The starting design is a 126-residue nanobody directed at a bacterial RNA-binding protein, whose sequence here may represent a single domain.

Starting nanobody: QVQLVESGGGLVQPGGSLRLSCAASGSIVSLNLHGWYRQAPGKQRELVAHIIRNGFKVYADSVKGRFTISRDNAKNTVYLQMNSLKPEDTAVYYCNEEKVDDVDGDGFDDVIDSSWGQGTQVTVSS

Target: MTSENYLSQTRELAGVPVNVTSYKIGDRFYCHVSSVDPGATIARVEAASSAAAETLALGKAAARLSGKRG

Residues are numbered sequentially along each chain, not by an antibody scheme. The nanobody's L33 in CDR1, framework L47, and H50, I52, N54, F56 and V58 in CDR2 lie along a target helix, on the stretch from A51 to A63. CDR3 reaches the neighbouring strands, around target R28, Y30, H32 and R44 to A47.

All structures and all gains or losses in binding are computational predictions, with no measurement to confirm them. Each design is made from, and compared with, the best one so far, called the reference.

## Design 1

Problem: Binder H50 rests against target A51 and T55 and hydrogen-bonds to T55, while binder G107 grazes target R44. What does H50L + G107S do?

Solution: The model finds it far less likely to bind and cannot place it reliably. Leucine cannot make histidine's hydrogen bond, which may matter, but either substitution could be responsible.

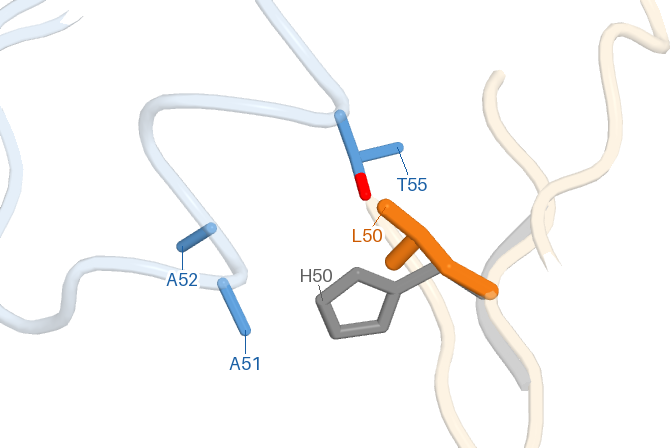
H50L overlaid on the earlier pose near target A51, A52 and T55, with the old side chain gray, the new one orange and target residues blue. These views use one predicted model apiece and draw its polar contacts as dashes; the text goes by what most predictions agree on, which may be fewer bonds.

## Design 2

Problem: In CDR3, D104 has no stable partner and G105 only brushes target R64. How does D104E + G105D fare?

Solution: It is predicted to bind better and becomes the reference. E104 now brushes target R64, D105 makes no lasting contact, and binder I52 gains contact with target L56. Extra negative charge near an arginine may help, though neither substitution is tested alone.

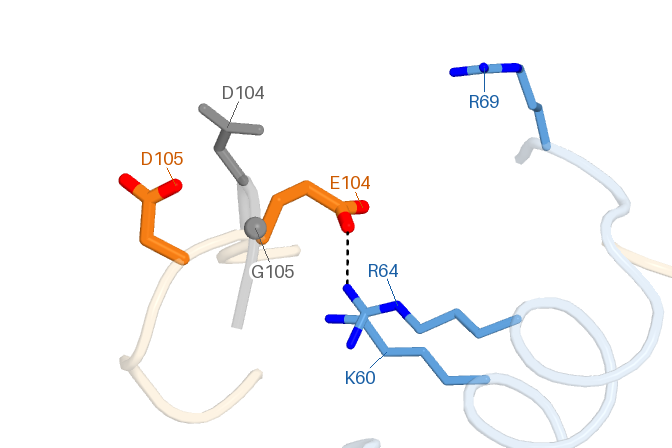
D104E + G105D with target K60, R64 and R69.

## Design 3

Problem: H50M alone replaces the histidine that meets target A51 and hydrogen-bonds to T55. Can methionine stand in?

Solution: Predicted binding is greatly reduced, and no dependable pose emerges. This time position 50 is isolated, suggesting that a flexible hydrophobic chain cannot replace the ring's shape or its bond to the threonine.

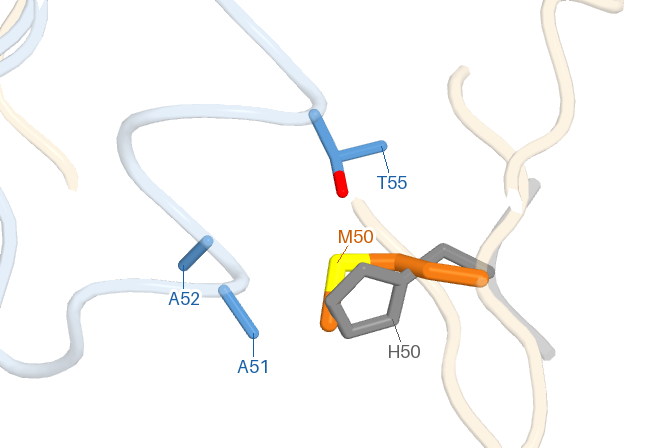
H50M with target A51, A52 and T55.

## Design 4

Problem: Binder F108 lies across target Y30, H32, R44, V45 and E46. Binder D109 pairs its backbone with target R44 and E46 and leans on K60, forming a salt bridge. What follows from F108V + D109I?

Solution: Predicted binding is about unchanged, so the reference stays. V108 merely skims target R44. I109 keeps the backbone bond to target E46 and nestles against V45, L56 and K60, while binder I52, N54 and V100 lose contacts with the helix. New hydrophobic contact at 109 may offset the losses.

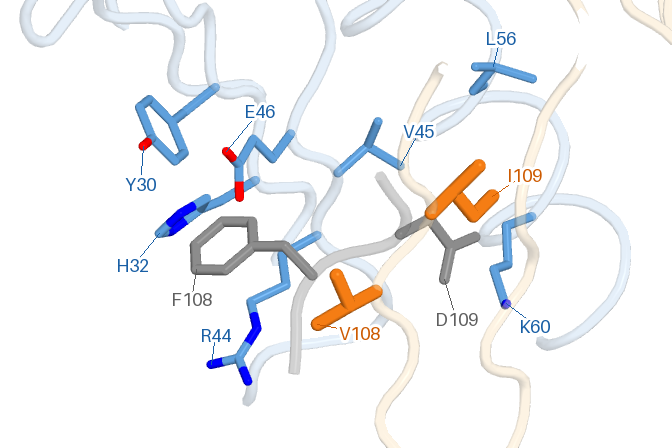
F108V + D109I with target Y30, H32, R44, V45, E46, L56 and K60.

## Design 5

Problem: Binder L33 sits against A52, T55 and L56 on the target helix. What happens with L33Y?

Solution: The result is a large predicted loss, with no reliable placement of the nanobody. Tyrosine's long, rigid side chain probably does not fit the space that leucine fills.

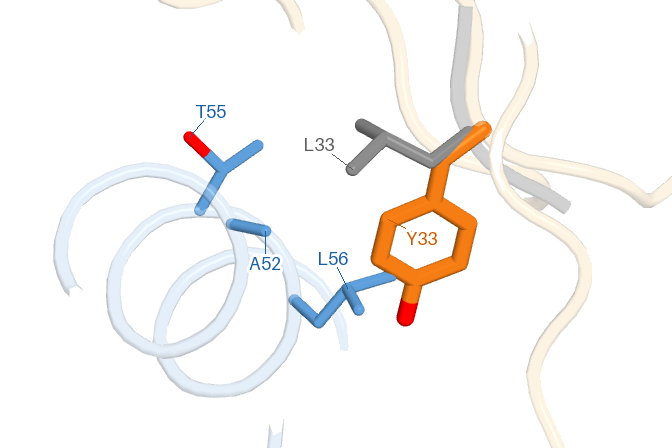
L33Y overlaid on the earlier pose, with target A52, T55 and L56.

## Design 6

Problem: H50G + D109S changes both the histidine bonded to target T55 and the aspartate that bridges to target K60 and pairs with the strand. How do these smaller residues do?

Solution: They are predicted to impair binding severely, and the model settles on no clear arrangement. Removing the histidine is the likelier cause, since position 50 is sensitive in design 3 and design 4 tolerates losing the aspartate. A contribution from serine remains possible.

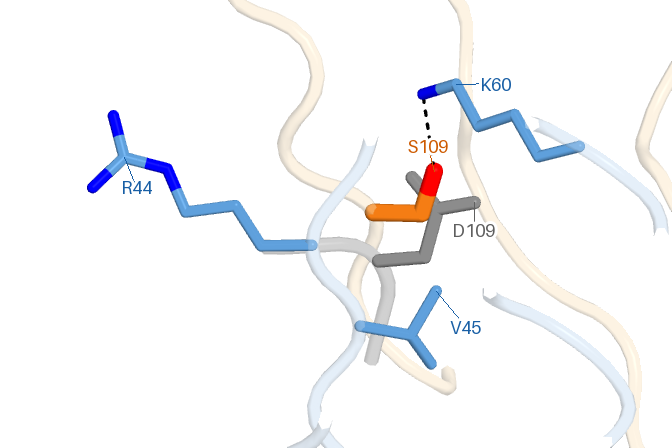
D109S with target R44, V45 and K60.

## Design 7

Problem: Binder E104 lightly touches target R64. Binder D110 forms a salt bridge with target R28 and also lies near target E46, another acid. What is the effect of E104R + D110V?

Solution: A large predicted gain makes this the new reference. V110 rests against target E46, binder V111 gains a backbone hydrogen bond to target R28, and R104 has no stable partner. Relief of repulsion between the acids plausibly outweighs the lost salt bridge, although the substitutions are not separated.

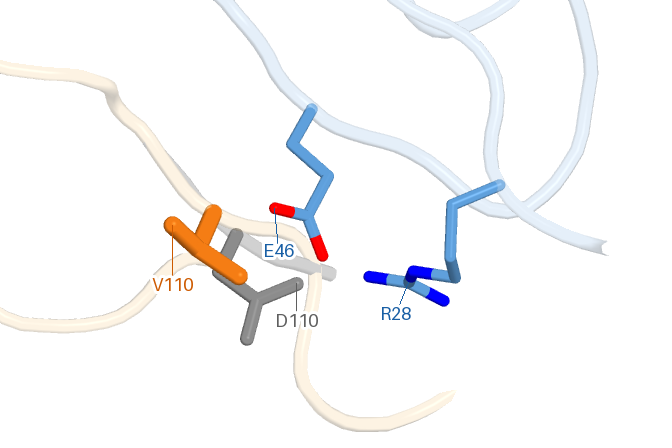
D110V with target R28 and E46.

## Design 8

Problem: Binder F56 covers target L58, G59 and A62, whereas binder D105 has no regular contact. Where does F56S + D105Y lead?

Solution: By the model, this design is much less likely to bind, and it lacks a trustworthy pose. Glycine and alanine leave a flat patch on the helix that suits an aromatic ring. Serine probably leaves it uncovered, though D105Y may also contribute.

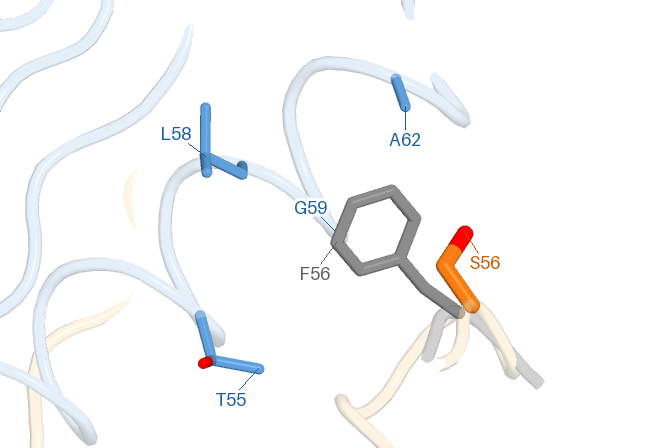
F56S overlaid on the earlier pose, with target T55, L58, G59 and A62.

## Design 9

Problem: L31, in CDR1, makes no lasting contact with the target. Does L31N change anything?

Solution: It is predicted to bind worse. N31 also stays off the target, but binder L33 loses its contact with target L56. Leucine at 31 may help shape the loop that presents L33.

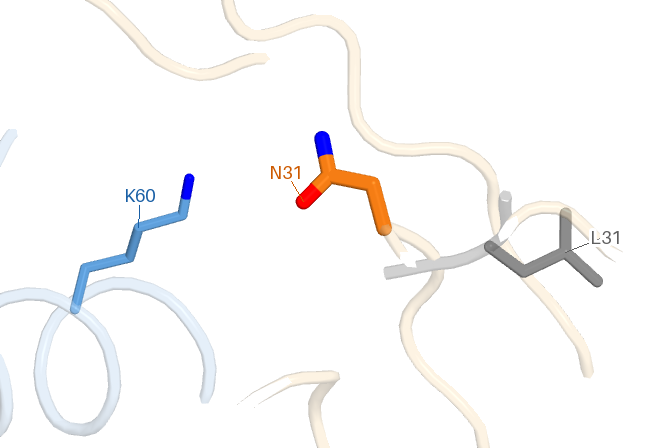
L31N near target K60, with the old binder overlaid on the new pose.

## Design 10

Problem: L33I exchanges the leucine lying against target A52, T55 and L56 for its isomer. How does it compare?

Solution: Predicted binding is sharply reduced. I33 reaches only target A52. Isoleucine is similarly hydrophobic but branches closer to the backbone, so shape appears to matter here.

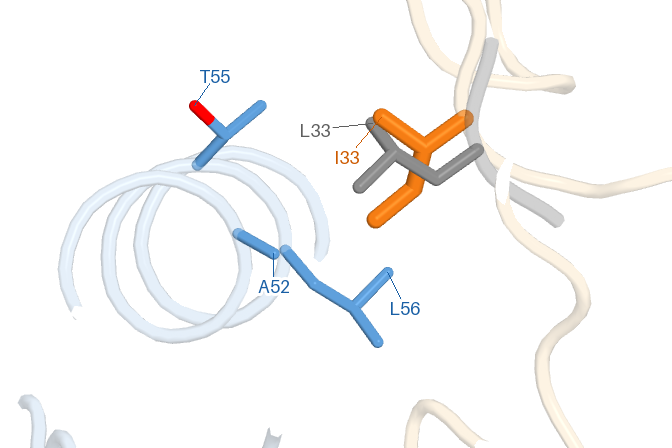
L33I with target A52, T55 and L56.

## Design 11

Problem: Binder N54 hydrogen-bonds to the backbone of target G59, and binder V103 has no consistent partner. What comes of N54L + V103P?

Solution: This is a predicted loss. L54 only grazes target A63, and P103 does the same at target K60. The missing hydrogen bond is a reasonable explanation, but proline could also constrain CDR3 unfavourably.

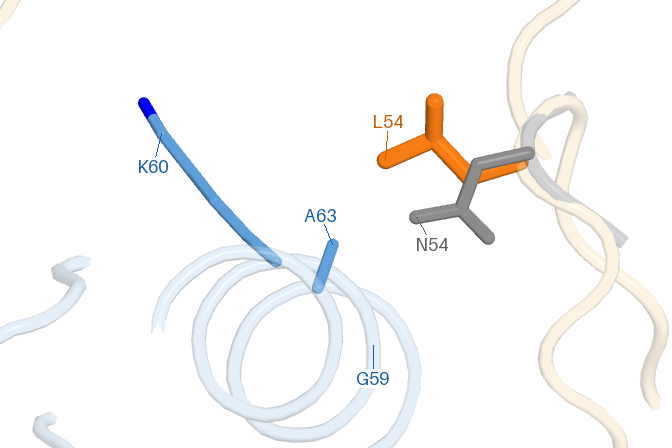
N54L with target G59, K60 and A63.

## Design 12

Problem: V103D puts an acid in place of the same CDR3 valine, which stands clear of the target. Which way does the prediction go?

Solution: Predicted binding is improved, and V103D is carried into the reference. D103 has no stable contact either, and binder D106 loses a backbone hydrogen bond to target R44, so the contacts do not explain the gain. Longer-range attraction to target K60 is one possibility.

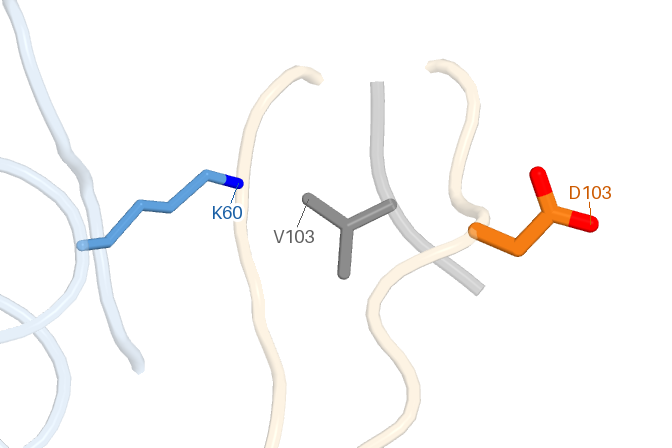
V103D with target K60.

## Design 13

Problem: Binder F108 now lies over target Y30, H32, R44 and V45. What does the larger ring of F108W do?

Solution: It leaves predicted binding essentially level and is not kept. W108 meets target Y30, R44 and V45 but no longer H32. This surface seems to accept different sizes without rewarding extra bulk.

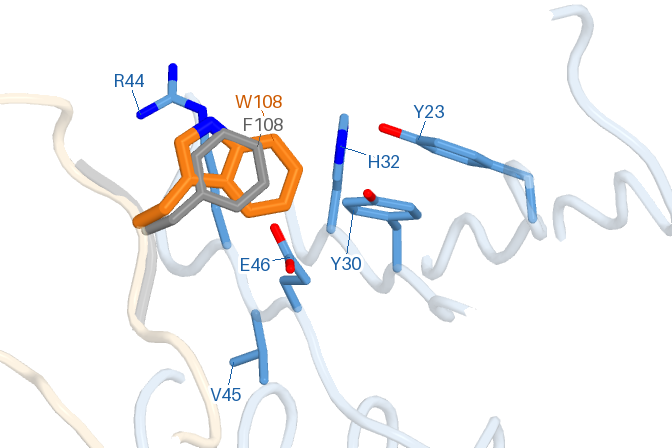
F108W with target Y23, Y30, H32, R44, V45 and E46.

## Design 14

Problem: Binder L33 touches target A52 and L56, and binder V100 also meets that leucine. How does L33K + V100P turn out?

Solution: It is predicted to bind far worse, with no convincing pose. Lysine brings a charge to a hydrophobic patch, and proline may bend the start of CDR3. The earlier results at 33 point to lysine without clearing proline.

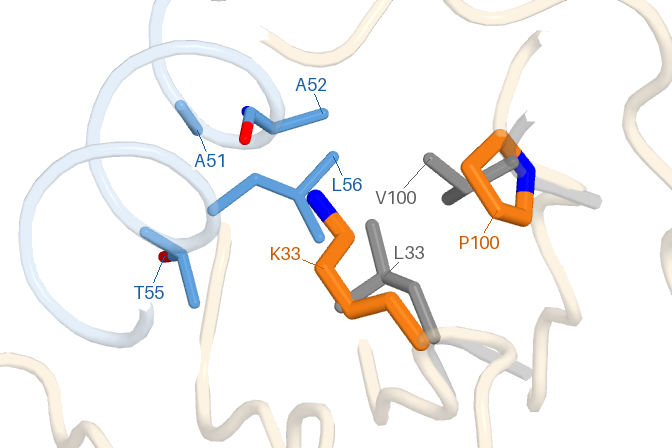
L33K + V100P overlaid on the earlier pose, with target A51, A52, T55 and L56.

## Design 15

Problem: Binder G107 makes only glancing contact with target R44. What happens when G107L gives it a side chain?

Solution: The substitution is predicted to impair binding. L107 pairs its backbone with target R44, and binder D106 gains a backbone hydrogen bond to target K60. Meanwhile, binder F108 leaves target Y30 and H32 and meets E46. Glycine may allow a loop shape worth more than the new bonds.

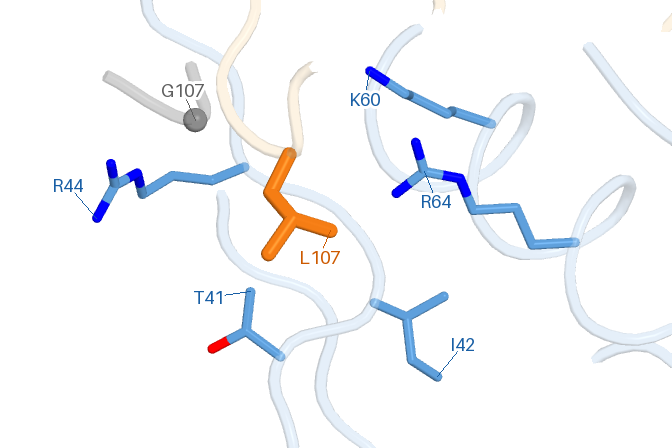
G107L with target T41, I42, R44, K60 and R64.

## Design 16

Problem: Binder E98 just reaches target A48 and A52. What does reversing its charge with E98R do?

Solution: The nanobody is less likely to bind, by the model. R98 hydrogen-bonds to target S49, and binder D102 gains a salt bridge with target K60. However, binder L33 slips off target L56, and binder D109 no longer presses against target K60. The polar gains seem not to repay the disturbed packing.

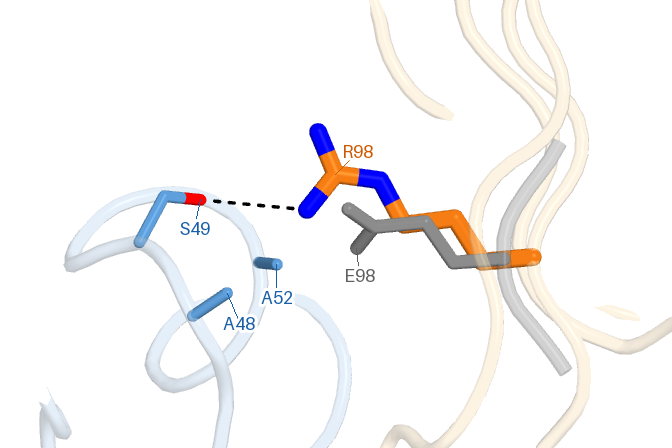
E98R with target A48, S49 and A52.

## Design 17

Problem: Binder L33 contacts target A52 and L56, while binder F108 covers target Y30, H32, R44 and V45. What is the net effect of L33G + F108Y?

Solution: The predicted loss is large. Y108 keeps the ring's contacts and adds a hydrogen bond to target H32, but G33 loses hold of the helix. Binder H50 loses its contact with target A51 and its bond to T55, and binder N54 loses its bond to target G59. Given the tolerance seen at 108, removing leucine is the likelier cause.

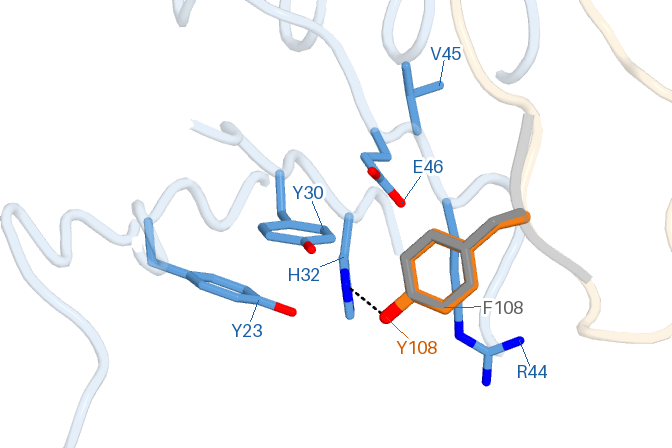
F108Y with target Y23, Y30, H32, R44, V45 and E46.

## What the target asks of a binder

The best overall is design 12, which differs from the start by V103D + D104R + G105D + D110V. It is predicted to bind far better than the starting nanobody, and its interface is modelled with confidence.

Final nanobody: QVQLVESGGGLVQPGGSLRLSCAASGSIVSLNLHGWYRQAPGKQRELVAHIIRNGFKVYADSVKGRFTISRDNAKNTVYLQMNSLKPEDTAVYYCNEEKVDDDRDDGFDVVIDSSWGQGTQVTVSS

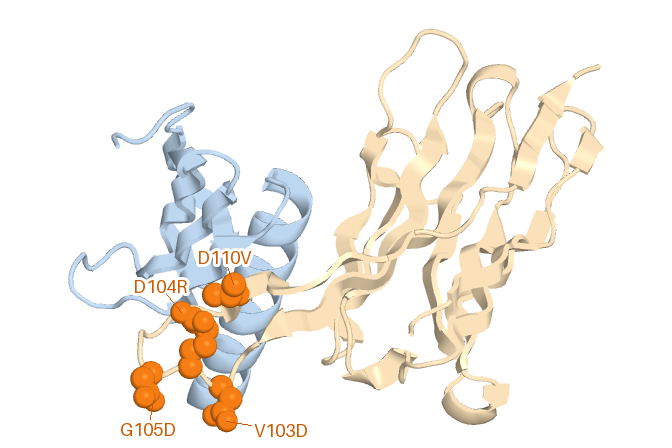
The final complex, with the target pale blue, the binder pale orange and side chains that differ from the start as orange spheres.

Along the target helix, the predictions favor a precise fit. That means leucine at binder position 33 against target A52 and L56, and histidine at 50 bonded to target T55. Paired substitutions also suggest keeping binder F56 over target G59 and A62, and binder N54 bonded to the helix backbone. Binder L47, I52, V58 and V100 complete this hydrophobic face.

Along the strands, the favored CDR3 makes backbone hydrogen bonds through D109 and V111, bridges D109 to target K60, and places an uncharged valine at 110 beside target E46. Binder F108 covers the strand surface, though its position appears forgiving. Aspartate is favored over valine at 103 despite having no stable contact.

The predictions argue against reshaping binder L33, replacing H50 and, less certainly, putting an acid next to target E46. They also favor keeping binder L31, E98 and G107, which contact the target little or not at all, yet whose tested replacements disturb packing elsewhere.